The surface covered by this binder lay near the N terminus of its target, a HIT domain-containing protein, where an exposed loop ran into a short strand. The binder was an antibody Fv. Every structure and outcome here came from computation rather than measurement, so real binding may differ.

The target sequence was: MENCIFCKIIKGELPSAKIYEDEETLAFLDIQPVQLGHALVIPKKHSDNFSQSLSEVINPLLHVCQKVGEAVKKGVAADGYNVSMNNGEAAGQIVHHLHFHVIPRYFNDGLKPWPHKKYKEGEIASVAAKITREL

The starting antibody was: VH: EVQLVESGGGLVQPGGSLRLSCAASGFDFDKWGMHWVRQAPGKGLEWVASIYLYFGATYYADSVKGRFTISADTSKNTAYLQMNSLRAEDTAVYYCARNKSASLGGDGLAYWGQGTLVTVSS VL: DIQMTQSPSSLSASVGDRVTITCRASQSISTWLAWYQQKPGKAPKLLIYSASSLQSGVPSRFSGSRSGTDFTLTISSLQPEDFATYYCQQSNAKSGLIYTFGQGTKVEIK

I'll mark heavy-chain residues with H: and light-chain residues with L:, numbered sequentially along each chain, and leave target residues unprefixed. At the start, the heavy chain lay along the target loop from G12 to K18, and the light chain met K18 through L:W32. Each mutant was compared with its parent sequence, meaning the best design up to that point.

The first replacement was A to S at position H:102, in CDR-H3. The alanine rested on P15, and its backbone hydrogen-bonded to that of G12. The short version of the prediction was likely worse binding. The mutant could not be placed reliably on the target, so no contacts explained the loss. Perhaps a hydroxyl was a poor neighbour for the nonpolar proline ring.

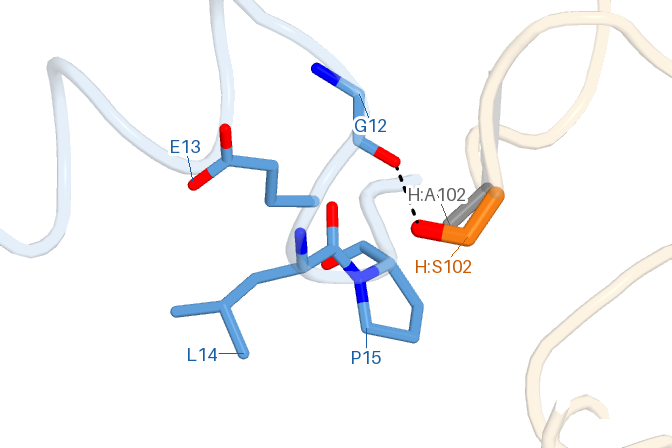
A to S at position H:102 near G12 and P15, with the old side chain gray, the new one orange and target residues blue. The close-ups each come from a single predicted structure, whose polar contacts are dashed; a bond that most other predictions lack is treated as absent in the text.

Further along that loop came L to W at position H:104. The leucine lay against A17 and shared a main-chain hydrogen bond with S16. With tryptophan, the antibody was expected to bind less tightly. Its binding geometry was uncertain, though the bulky indole may have kept the two backbones from approaching each other.

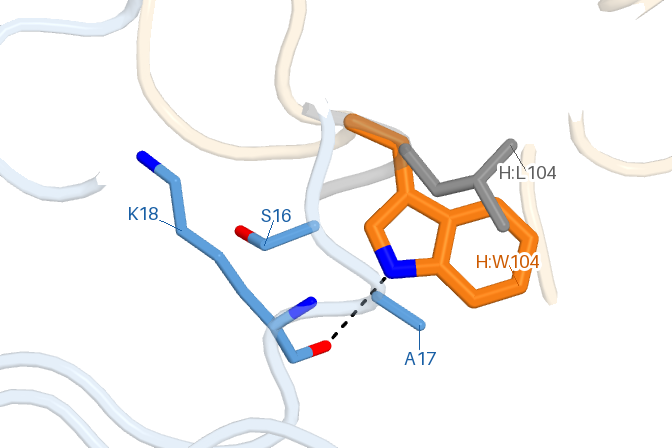
L to W at position H:104, beside target S16, A17 and K18.

Consider next S to N at position H:101, where the serine touched G12. Relative to the parent sequence, predicted affinity was neither clearly raised nor lowered. Asparagine also touched G12, and H:A102 gained a backbone hydrogen bond with S16. Either small polar residue seemed acceptable, and serine stayed.

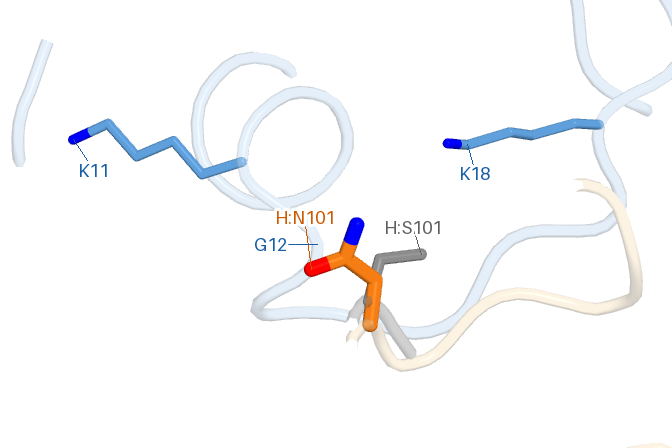
S to N at position H:101, with target K11, G12 and K18.

In CDR-H2, F to H at position H:55 replaced a ring that spanned P15, S16 and A17. Against the target, the histidine form was predicted to perform far worse than the parent sequence. No dependable complex emerged. Histidine is smaller and more polar, so it plausibly made a poorer cover for this patch.

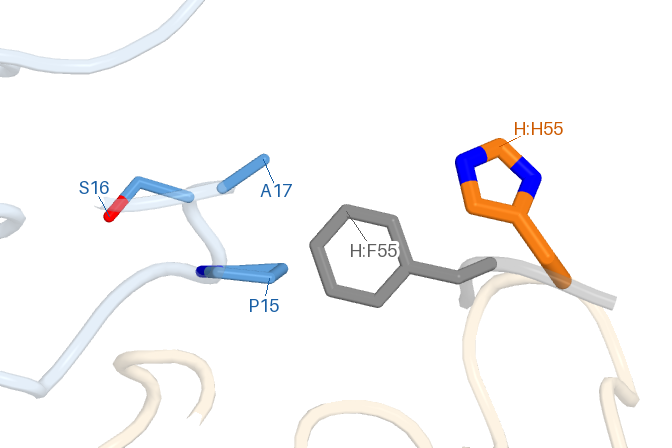
F to H at position H:55, overlaid on the parent's pose with target P15, S16 and A17.

Over in CDR-L1 came T to I at position L:31, where threonine had no consistent contact with the target. In comparison to the parent sequence, this mutant showed a gain in computed affinity. Isoleucine settled against E21 and D22. Even acidic residues have nonpolar carbons, and the larger, hydrophobic side chain probably reached them better. This mutant became the parent sequence.

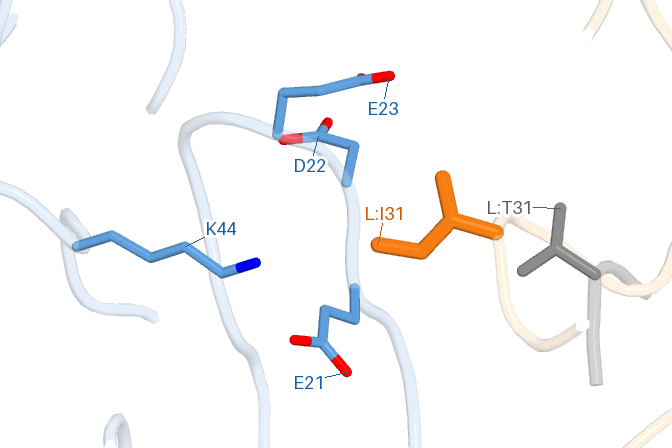
T to I at position L:31, with target E21, D22, E23 and K44.

Back in CDR-H3, S to E at position H:103 replaced a serine lying against K18. In short, the prediction was much worse binding. You might have expected a salt bridge to that lysine, but there was no trustworthy pose to inspect. Possibly the site had too little room for a long, charged side chain.

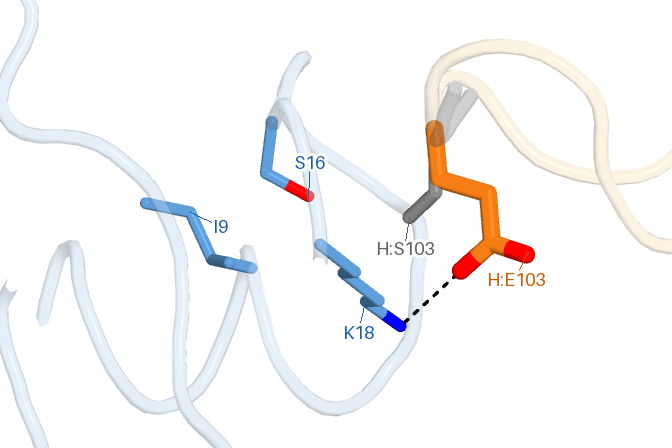
S to E at position H:103, among target I9, S16 and K18.

Then came S to L at position L:30, in CDR-L1, where the serine was hydrogen-bonded to the backbone of E21. With leucine, the binder was expected to hold the target more tightly. The hydrogen bond gave way to packing against Y20, and covering that aromatic side chain was probably worth more than a bond that water could also supply. The parent sequence now carried both L:L30 and L:I31.

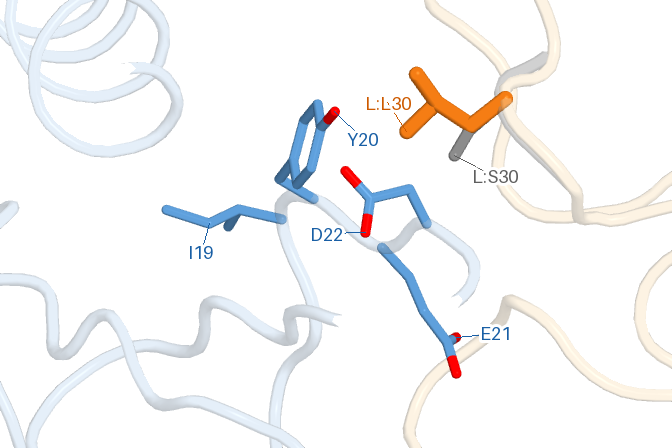
S to L at position L:30, alongside target I19, Y20, E21 and D22.

Take now I to K at position L:31, where isoleucine leaned on E21 and D22. Relative to the parent sequence, modelled affinity was sharply lowered. Lysine still touched E21, but its positive charge sat close to target K44, suggesting repulsion despite the nearby acids.

The changes spread, too. L:L30 lost Y20, L:W32 lost I19 and H:S101 lost G12. A new contact from H:A102 to target L14 and a hydrogen bond from H:S103 to S16 apparently did not compensate.

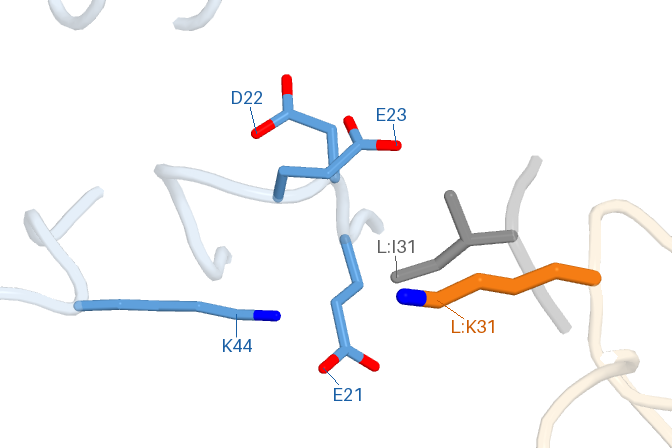
I to K at position L:31, with target E21, D22, E23 and K44.

At the same site, I to T at position L:31 exchanged the isoleucine on E21 and D22 for the original residue, now with L:L30 beside it. The threonine form performed worse than the parent sequence in the prediction. It touched D22 but no longer E21, which supported the idea that isoleucine's extra nonpolar reach mattered. Isoleucine stayed.

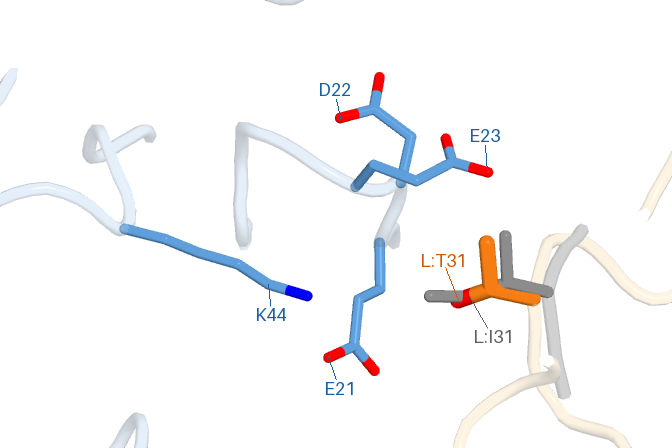
I to T at position L:31, with target E21, D22, E23 and K44.

Next door, L to G at position L:30 removed the side chain that rested on Y20. Compared with the parent sequence, the mutant showed a loss of predicted affinity. Glycine only grazed E21, and L:W32 also lost touch with Y20. The leucine may therefore have both supplied its own contact and steadied its neighbour.

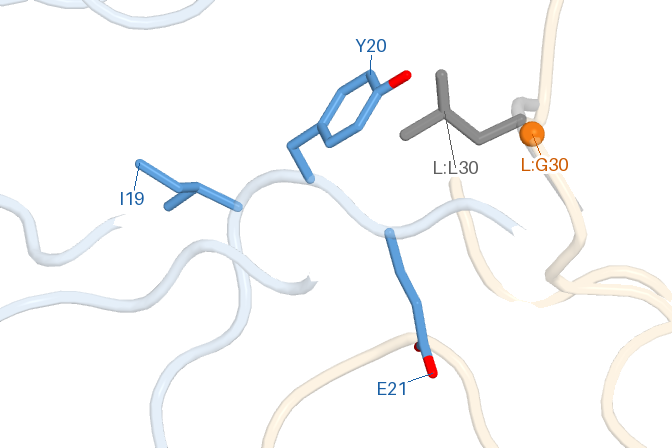
L to G at position L:30, near target I19, Y20 and E21.

In CDR-L3, G to E at position L:96 altered a residue with no lasting hold on the target. The brief forecast was likely no change in binding. Glutamate did not engage the target either, although H:A102 picked up a contact with target L14. The new charge presumably sat too far away to matter, and it was not carried forward.

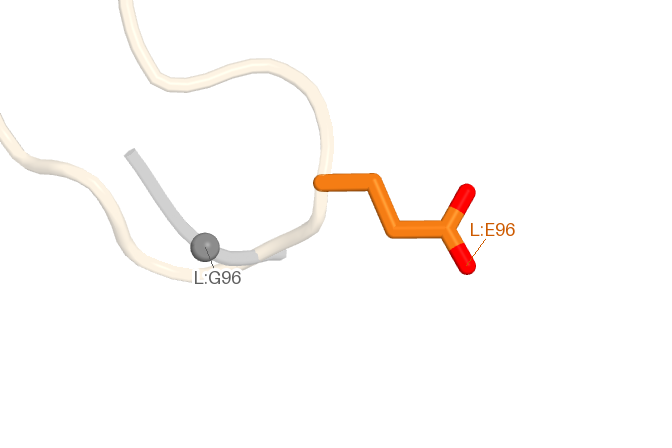
G to E at position L:96, with the parent overlaid on the mutant's pose and no target residue near enough to draw.

Returning to CDR-H2, we had Y to K at position H:54, where tyrosine lay against P15. With lysine, the antibody was expected to bind far less tightly. The prediction settled on no convincing arrangement, so the reason remained a guess. Aromatic rings often pack well against proline, and a flexible, charged chain offers no such flat face.

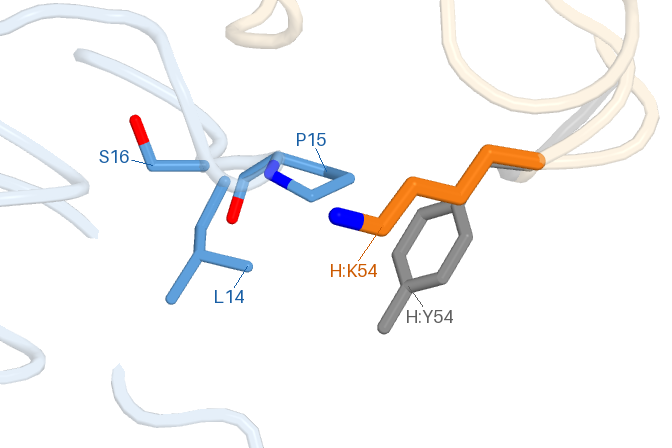
Y to K at position H:54, overlaid on the parent's pose with target L14, P15 and S16.

Now consider L to N at position L:30, which swapped the leucine on Y20 for a polar residue of similar size. Computed affinity was lowered relative to the parent sequence. Asparagine merely brushed I19, Y20 and E21. Taken with serine and glycine, this suggested that the position needed hydrophobic character as well as bulk.

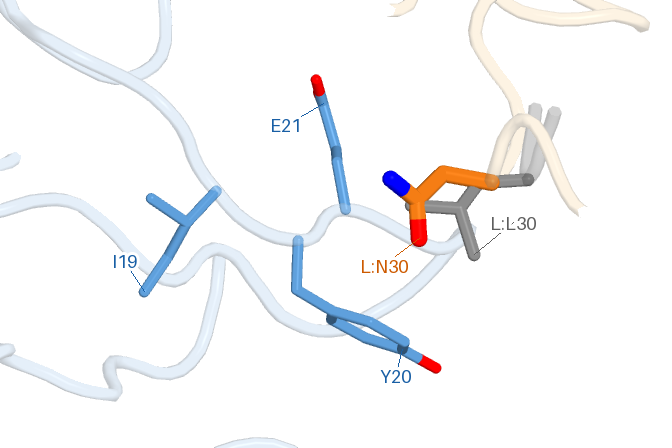
L to N at position L:30, near target I19, Y20 and E21.

Also in CDR-L1 came W to F at position L:32. By now the tryptophan stretched across K18, I19, Y20 and E21, and it hydrogen-bonded to E21. The phenylalanine form was predicted to perform far worse than the parent sequence. Only packing against E21 survived. The indole's breadth and its hydrogen-bond donor may both have mattered, but this replacement could not separate them.

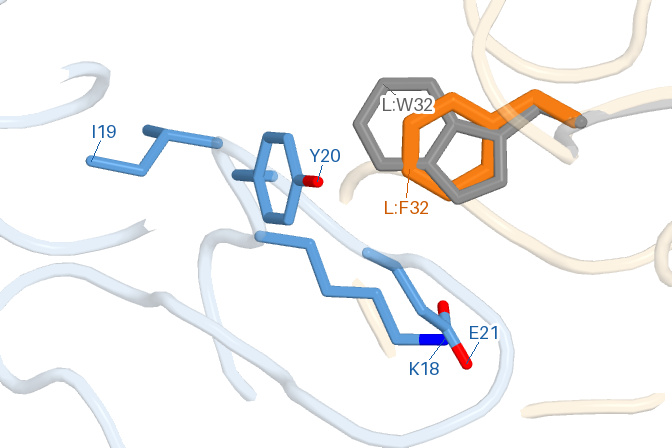
W to F at position L:32, with target K18, I19, Y20 and E21.

Another mutant carried S to Y at position H:103, again replacing the serine against K18. In comparison to the parent sequence, it showed a loss of modelled affinity. Yet tyrosine touched I9, G12 and K18 and hydrogen-bonded to the backbones of I9 and I10, so the contacts did not explain the result. Together with glutamate, it hinted that this loop sat best with a small residue here.

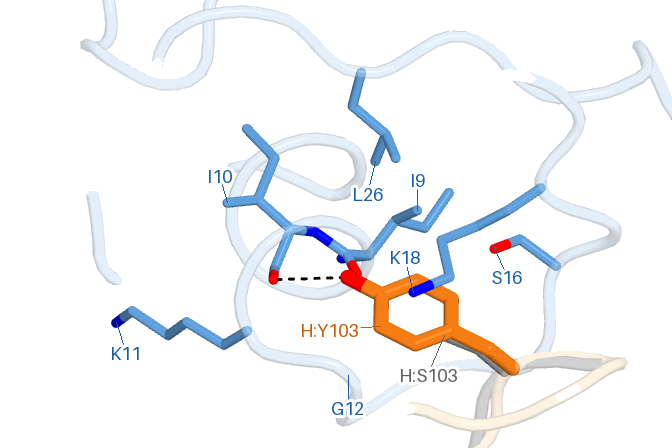
S to Y at position H:103, with target residues including I9, I10, G12 and K18.

Then there was F to I at position H:55, replacing the ring over P15, S16 and A17 with a branched aliphatic chain. Put briefly, predicted binding was much worse. Isoleucine kept no stable contact with the target, though H:S103 gained a hydrogen bond to S16. Since histidine had offered a ring and isoleucine hydrophobicity, the site seemed to need both at once.

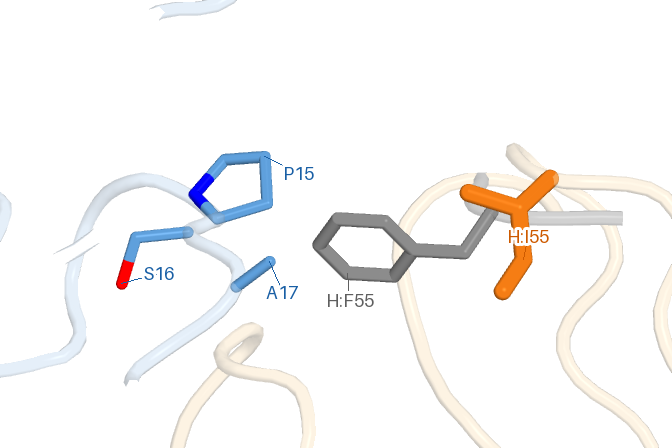
F to I at position H:55, with target P15, S16 and A17.

The best design overall thus carried T to I at position L:31 and S to L at position L:30, with the heavy chain unchanged. It was predicted to bind far better than the starting antibody, although confidence in its modelled interface was only moderate.

Its sequence was: VH: EVQLVESGGGLVQPGGSLRLSCAASGFDFDKWGMHWVRQAPGKGLEWVASIYLYFGATYYADSVKGRFTISADTSKNTAYLQMNSLRAEDTAVYYCARNKSASLGGDGLAYWGQGTLVTVSS VL: DIQMTQSPSSLSASVGDRVTITCRASQSILIWLAWYQQKPGKAPKLLIYSASSLQSGVPSRFSGSRSGTDFTLTISSLQPEDFATYYCQQSNAKSGLIYTFGQGTKVEIK

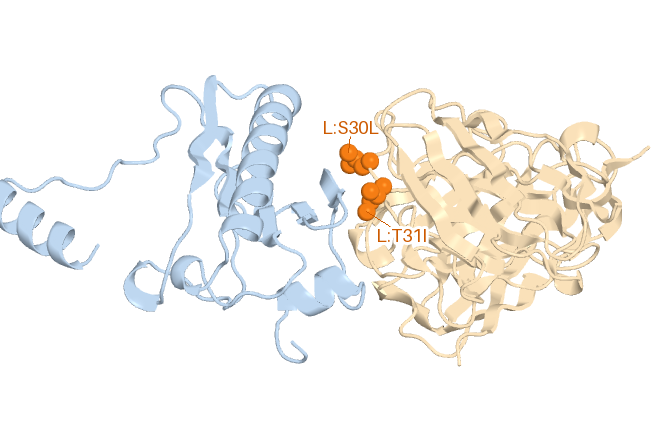
The whole final complex, with the target pale blue, the binder pale orange and the replaced side chains, L:L30 and L:I31, as orange spheres.

So what did this target want from a binder? Over its loop, the predictions favored aromatic side chains around P15, namely H:Y54 and H:F55, with H:K31 also touching the proline. They favored small residues at H:102 and H:103 and leucine over tryptophan at H:104, where CDR-H3 made backbone hydrogen bonds to G12 and S16. Positions H:101 and L:96 tolerated the replacements tried.

Along the strand, the predictions favored hydrophobic side chains, L:L30 on Y20 and L:I31 on E21 and D22, beside the broad indole of L:W32. The framework residue L:R66 formed a salt bridge with E23, though its contribution was never tested. The choices to avoid, by these predictions, were giving up those aromatic residues, enlarging positions H:102 to H:104, putting small or polar residues at L:30 and L:31, and bringing a positive charge close to K44.